Client: The target is the WGR domain-containing protein from Agaricales, and the binder is a nanobody.
Target sequence: MSSTKRSTKSGPKSRYQIIKDGWGSRTNFQYSYGLKMTPEDIEEGNRILEAFEEQEKLEWEEANKNK
Starting binder sequence: QVQLVESGGGLVQAGGSLRLSCAASGRPFRIIMKGWFRQAPGKEREIVGAIRLYIDSTYYADSVRGRVTISRDYAQNTVYLQMNSLKPEDTAVYYCAAARRRTEDLEIKESDVDYWGQGTQVTVSS
All the binding results we discuss here are a model's predictions; none is a laboratory measurement.

Client: The first round changes two neighbours in the binder's second CDR, Y54I and I55S. Is the pair likely to make the binder stickier toward the target?

Consultant: No, it is predicted to be much less sticky, so the starting design stays as the reference. Counting straight along the chain, binder Tyr54 lies against target Arg47, Ile48 and Ala51, and binder Ile55 rests on target Glu44. With both edits in, the model no longer settles on a placement, so no new contacts can be read. One inference is that isoleucine and serine offer less surface than the tyrosine and isoleucine they replace. The round can't say which edit matters more.

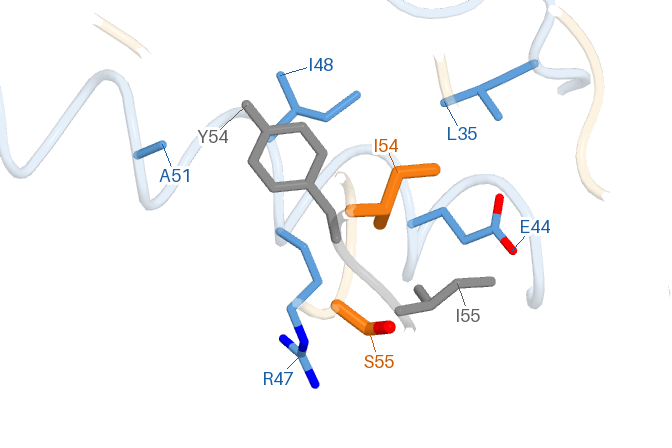
Close-up of Y54I and I55S, with the old side chains gray, the new ones orange and target residues Leu35, Glu44, Arg47, Ile48 and Ala51 blue. Only one of the repeated predictions is pictured each time, with dashes for its possible hydrogen bonds; only those that persist from model to model count as bonds in the text.

Client: Next come R52H in the second CDR and R100K in the third. Would you expect them to loosen this binder's hold on the target?

Consultant: Yes, the hold is predicted to loosen greatly, and the reference is unchanged. Binder Arg52 forms a salt bridge with target Glu44, while binder Arg100 only grazes target Ser32 and Tyr33. The variant gets no reliable placement. Histidine is mostly uncharged at neutral pH, so a weakened pairing with the glutamate is a reasonable inference. R100K keeps its positive charge, but this round doesn't separate the two.

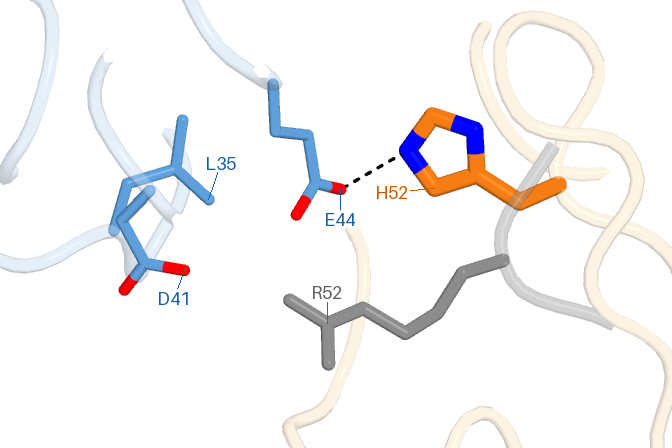
Close-up of R52H, with target residues Leu35, Asp41 and Glu44.

Client: R100K returns, this time with R30D in the first CDR. Does this variant show enhanced affinity over the reference?

Consultant: Yes, enhanced affinity is predicted, and the variant becomes the new reference. Neither edited residue does much directly: Asp30 brushes target Tyr33 just as Arg30 did, and Lys100 stays at the fringe of Ser32 and Tyr33. The visible change is at binder Arg102, which gains a salt bridge with target Glu44 but loses its side chain's hydrogen bond to the backbone of Gly34. Those contacts don't clearly explain the gain. The round does show that R100K can be tolerated, which shifts suspicion for the previous loss toward R52H.

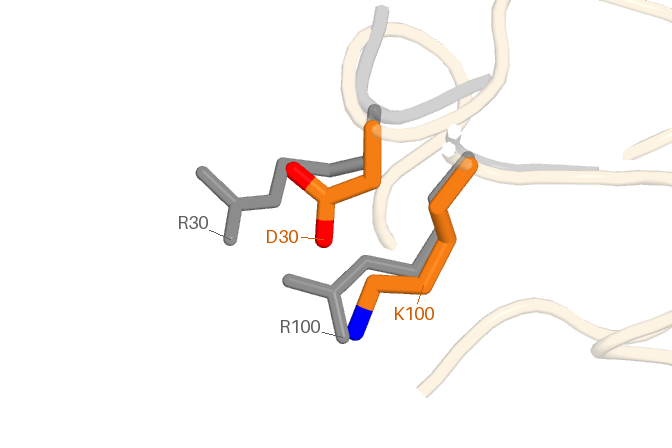
Close-up of R100K and R30D, with no target residue near enough to be drawn.

Client: Now F29L in the first CDR and Y54W in the second. Are they likely to make the binder stickier toward the target?

Consultant: Yes, the pair is predicted to be stickier, and both edits carry forward. Binder residue 29 keeps its backbone hydrogen bond to target Tyr33 and still lies against Ala51 and Phe52; the smaller leucine gives up only Gln55. At position 54, tyrosine touches Arg47 and Ile48, whereas tryptophan covers Ile48 and Ala51. Tryptophan's larger aromatic surface may suit those nonpolar neighbours, though the gain belongs to the pair.

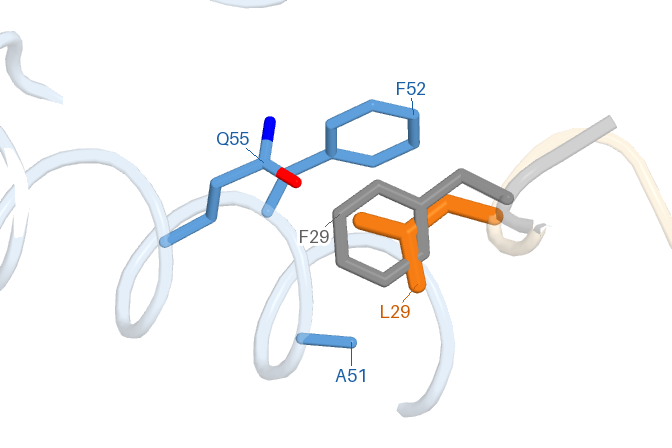
Close-up of F29L, with target residues Ala51, Phe52 and Gln55.

Client: The reference now has Leu29, Asp30, Trp54 and Lys100. The next edits are I32L in the first CDR and I55L in the second. Would you expect them to loosen the hold?

Consultant: Yes, a large loosening is predicted, and the reference stays. Yet the contacts look much alike. Binder Ile32 sits among target Tyr33, Leu35, Glu44 and Ile48, and leucine loses only Glu44. Residue 55 rests on Glu44 either way, and Trp54 even picks up Arg47. Isoleucine and leucine are equally greasy and differ only in shape, so the contacts don't account for a drop this large.

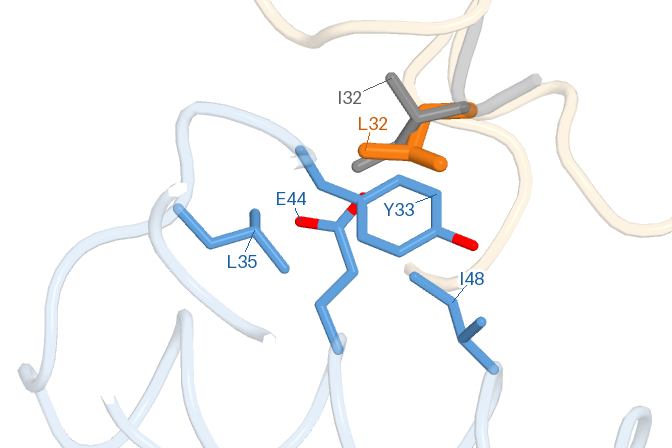
Close-up of I32L, with target residues Tyr33, Leu35, Glu44 and Ile48.

Client: L29E and R52Y come next, in the first and second CDRs. Does this variant show enhanced affinity over the reference?

Consultant: No, the predicted affinity is greatly diminished, and the reference holds. Leu29 covers target Ala51 and Phe52, and Arg52 pairs with Glu44. The model can't place the variant with any certainty. Both changes look unfavourable on simple chemistry: glutamate would bring a charge to a nonpolar patch, and tyrosine has no positive charge to offer Glu44. How the loss divides between them is unknown.

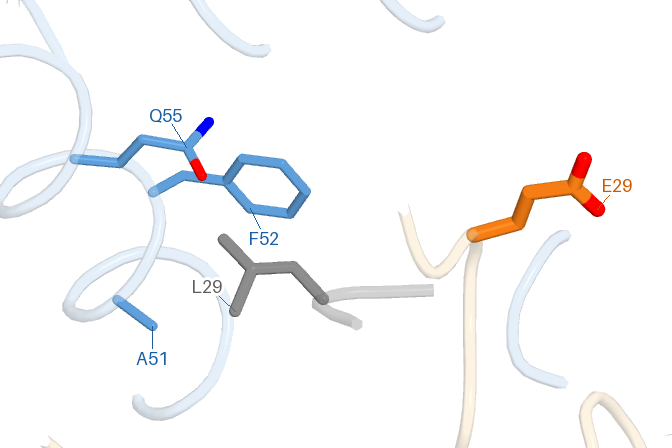
Close-up of L29E, laid onto the earlier design's pose, with target residues Ala51, Phe52 and Gln55.

Client: Two neighbours in the first CDR change next, L29R and D30I. Is the pair likely to make the binder stickier toward the target?

Consultant: No, it is predicted to be less sticky, so both edits are dropped. On paper Arg29 does more than Leu29. It keeps the backbone bond to target Tyr33 and the contact with Ala51 and Phe52, then adds side-chain hydrogen bonds to Gln55 and to the backbone of Ala51. Residue 30 still only skims Tyr33. The extra contacts don't translate into a better prediction, and nothing in them says why.

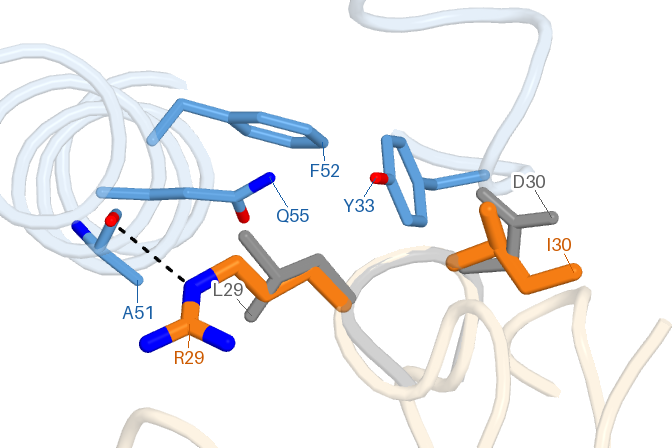
Close-up of L29R and D30I, with target residues Tyr33, Ala51, Phe52 and Gln55.

Client: What about I32K in the first CDR with K100I in the third? Would you expect them to loosen the hold?

Consultant: Yes, the predicted hold loosens greatly, and the reference is kept. Ile32 sits against target Tyr33, Leu35, Glu44 and Ile48, while Lys100 lies at the edge, near Ser32 and Tyr33. No dependable placement emerges for the variant. The likeliest problem is a charged lysine arriving among mostly nonpolar neighbours, even with Glu44 close by, but the loss of charge at position 100 could contribute.

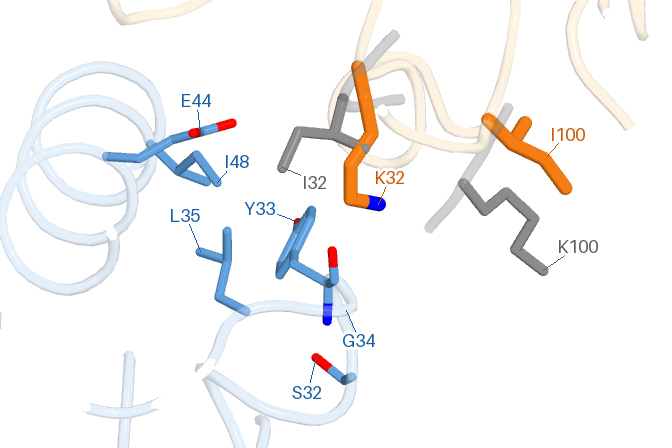
Close-up of I32K and K100I, with target residues Ser32, Tyr33, Gly34, Leu35, Glu44 and Ile48.

Client: M33I in the first CDR and R52G in the second are next. Does this variant show enhanced affinity over the reference?

Consultant: No, it is predicted to be far weaker, and the reference remains. Binder Met33 has no steady contact with the target, whereas Arg52 holds its salt bridge with Glu44. Glycine has no side chain to make that bridge, which is the simplest inference for the loss. The variant's own contacts can't be trusted, however, and M33I might disturb the loop from within.

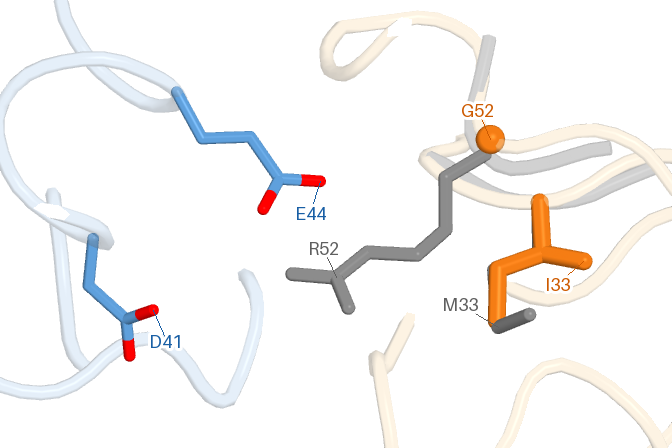
Close-up of R52G and M33I, laid onto the earlier design's pose, with target residues Asp41 and Glu44.

Client: Now L29W in the first CDR and R101L in the third. Are they likely to make the binder stickier toward the target?

Consultant: No, they are predicted to be much less sticky, and neither is kept. Trp29 retains the backbone bond to target Tyr33 and the contact with Phe52 but loses Ala51. Arg101 starts with a side-chain hydrogen bond to the backbone of Tyr31 and also lies against Tyr33; leucine keeps only the Tyr33 contact. Leucine's side chain can't hydrogen-bond, so that loss is expected. Its share of the drop isn't isolated.

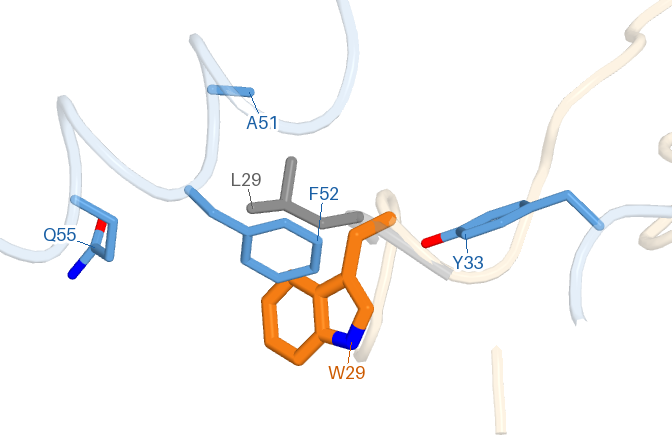
Close-up of L29W, with target residues Tyr33, Ala51, Phe52 and Gln55.

Client: The same position in the first CDR takes L29A, alongside K100L in the third. Would you expect this to loosen the hold?

Consultant: Yes, a large loosening is predicted, and the reference stands. Ala29 keeps the backbone bond to target Tyr33 and touches Phe52, but no longer reaches Ala51. Residue 100 remains peripheral to Ser32 and Tyr33, and Trp54 gains Arg47. The small alanine probably fills the space beside Ala51 and Phe52 less well, though losing the lysine's charge may also count.

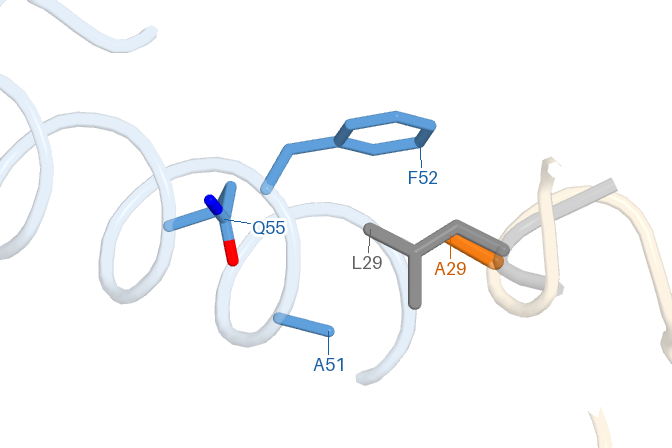
Close-up of L29A, with target residues Ala51, Phe52 and Gln55.

Client: Next are R52N and W54E, both in the second CDR. Does this variant show enhanced affinity over the reference?

Consultant: No, predicted affinity is greatly diminished, and the reference is unchanged. Arg52 pairs with target Glu44, and Trp54 covers Ile48 and Ala51. The variant has no placement worth reading. Asparagine is neutral, and glutamate swaps a broad aromatic surface for a negative charge, so each edit plausibly removes something useful. They were changed together, so their effects can't be split.

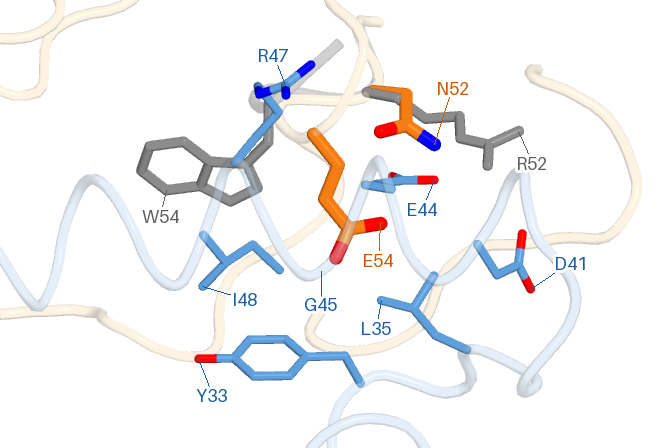
Close-up of W54E and R52N, laid onto the earlier design's pose, with target residues including Leu35, Asp41, Glu44, Arg47 and Ile48.

Client: R52K keeps a positive charge in the second CDR, and K100H comes with it in the third. Is that likely to make the binder stickier toward the target?

Consultant: No, it is predicted to be much less sticky, and the reference holds. Lysine could in principle still pair with target Glu44, but the model finds no secure placement, so whether the bridge survives is unknown. Positive charge at position 52 is evidently not enough to rescue this pair. K100H changes only a peripheral contact with Ser32 and Tyr33, yet it can't be cleared of blame.

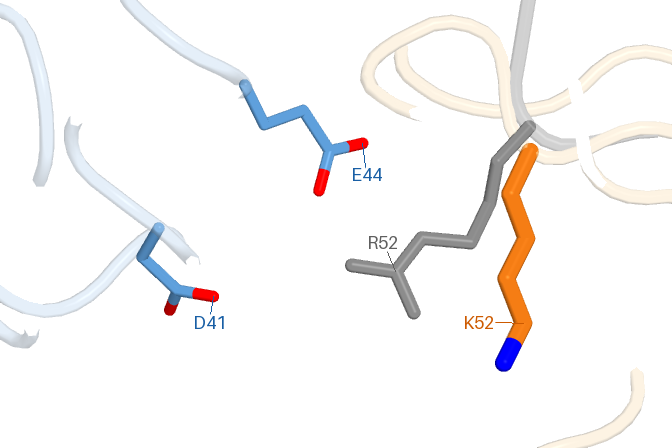
Close-up of R52K, laid onto the earlier design's pose, with target residues Asp41 and Glu44.

Client: R52K comes back with a different partner, I55L, also in the second CDR. Would you expect the pair to loosen the hold?

Consultant: Yes, the hold is again predicted to loosen greatly, and neither edit is carried forward. In the reference, both Arg52 and Ile55 meet target Glu44. The variant's placement is too uncertain to compare. R52K has now fallen far behind with two different partners, which hints that arginine itself matters. But I55L was also part of an earlier large loss, so the case isn't closed.

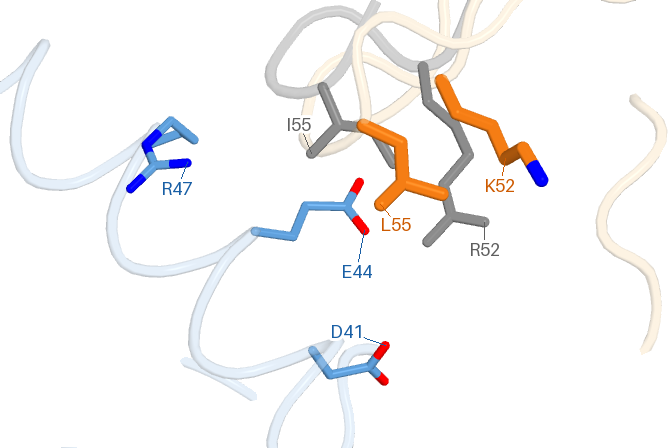
Close-up of I55L and R52K, laid onto the earlier design's pose, with target residues Asp41, Glu44 and Arg47.

Client: I32L also returns, now with W54R in the second CDR. Does this variant show enhanced affinity over the reference?

Consultant: No, it is predicted to be far weaker, and the reference stays. Ile32 touches target Tyr33, Leu35, Glu44 and Ile48; Trp54 covers Ile48 and Ala51. No firm placement is found for the variant. Arginine would put a positive charge near target Arg47 in place of an aromatic ring, a plausible source of trouble. I32L has now done badly in two pairings, but never alone.

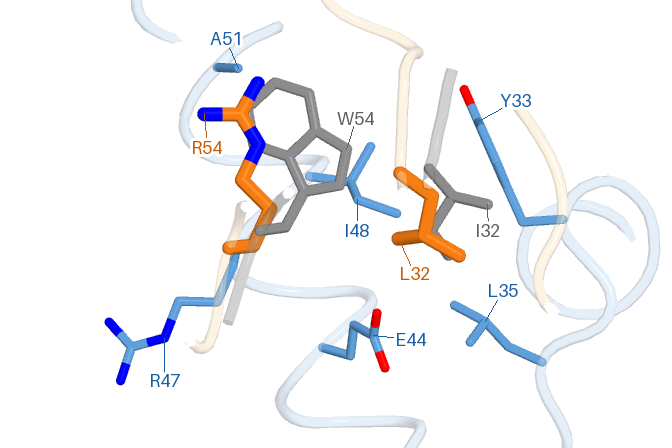
Close-up of W54R and I32L, with target residues Tyr33, Leu35, Glu44, Arg47, Ile48 and Ala51.

Client: I31L in the first CDR and S57G in the second are next. Are they likely to make the binder stickier toward the target?

Consultant: Yes, the pair is predicted to be stickier and becomes the new reference. Neither original residue has a steady target contact. Leu31 now just reaches target Tyr33, Gly57 still touches nothing, and Trp54 adds Arg47 to its contacts. These are small shifts, and they don't fully explain the improvement or divide it between the edits.

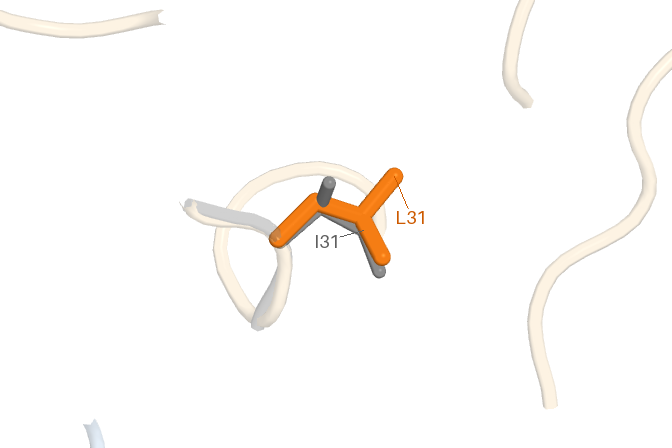
Close-up of I31L, with no target residue near enough to be drawn.

Client: With Leu31 and Gly57 in place, the first CDR takes R27V and L29V. Would you expect them to loosen the hold?

Consultant: Yes, a large loosening is predicted, and the reference is retained. Arg27 has only a marginal contact with target Met1, while Leu29 bonds through its backbone to Tyr33 and covers Ala51 and Phe52. The model can't position the variant securely. Valine is smaller than leucine and may cover that patch less fully, but R27V also removes a charge, so the cause stays open.

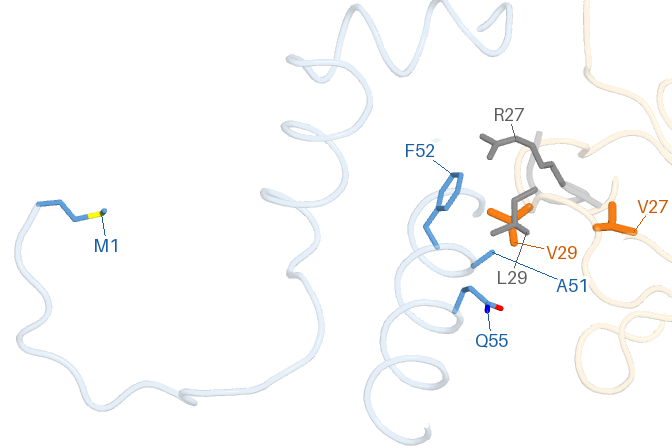
Close-up of L29V and R27V, with target residues Met1, Ala51, Phe52 and Gln55.

Client: L29V is tried again, now with R101L in the third CDR. Does this variant show enhanced affinity over the reference?

Consultant: No, the predicted affinity is diminished, and the reference is unchanged. Val29 keeps the backbone bond to target Tyr33 and the contact with Phe52 but loses Ala51. Leu101 still meets Tyr33 but gives up Gly34 and the side-chain hydrogen bond to the backbone of Tyr31. Less nonpolar cover and one fewer polar bond fit the result, without showing which counts more.

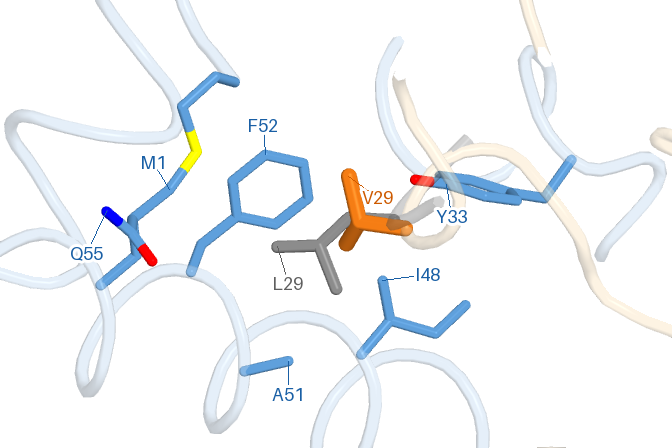
Close-up of L29V, with target residues Met1, Tyr33, Ile48, Ala51, Phe52 and Gln55.

Client: That was the last round. Which design comes out on top?

Consultant: The reference set by I31L and S57G, which is predicted to bind far better than the start. It differs from the start by F29L, R30D, I31L, Y54W, S57G and R100K.
Final binder sequence: QVQLVESGGGLVQAGGSLRLSCAASGRPLDLIMKGWFRQAPGKEREIVGAIRLWIDGTYYADSVRGRVTISRDYAQNTVYLQMNSLKPEDTAVYYCAAAKRRTEDLEIKESDVDYWGQGTQVTVSS

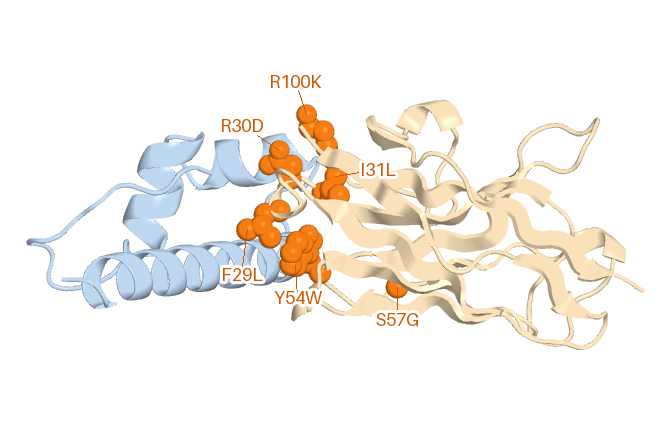
The whole final complex, with the target pale blue, the binder pale orange and the side chains that differ from the start as orange spheres.

Client: So what does this target want from a binder?

Consultant: The predictions favor a nonpolar centre flanked by positive charge. At position 29, they favor leucine against target Ala51 and Phe52; glutamate, arginine, tryptophan, alanine and valine all came in lower, each alongside another edit. At 32, isoleucine suits the space by Tyr33, Leu35 and Glu44, and both leucine and lysine are best avoided. At 54, a broad aromatic side chain, tryptophan above all, covers Arg47, Ile48 and Ala51; isoleucine, glutamate and arginine did badly there. Isoleucine at 55 rests on Glu43 and Glu44, and neither serine nor leucine was a successful swap.

For charge, keep arginine at 52 to pair with Glu44. Histidine, tyrosine, glycine, asparagine and even lysine all went with large predicted losses, though never as single edits. Arginine at 101 reaches the backbone of Tyr31, and both rounds that replaced it with leucine lost ground. Arg102 bridges Asp41 and Glu44 and was never edited, so its importance is inferred from contacts alone.

At the edges, the best design carries aspartate at 30, leucine at 31, glycine at 57 and lysine at 100. Their benefits arrived in pairs, and their contacts are slight or absent, so treat them as useful but unexplained. Above all, don't judge an edit by its contact count: L29R gained contacts and was still predicted to be worse.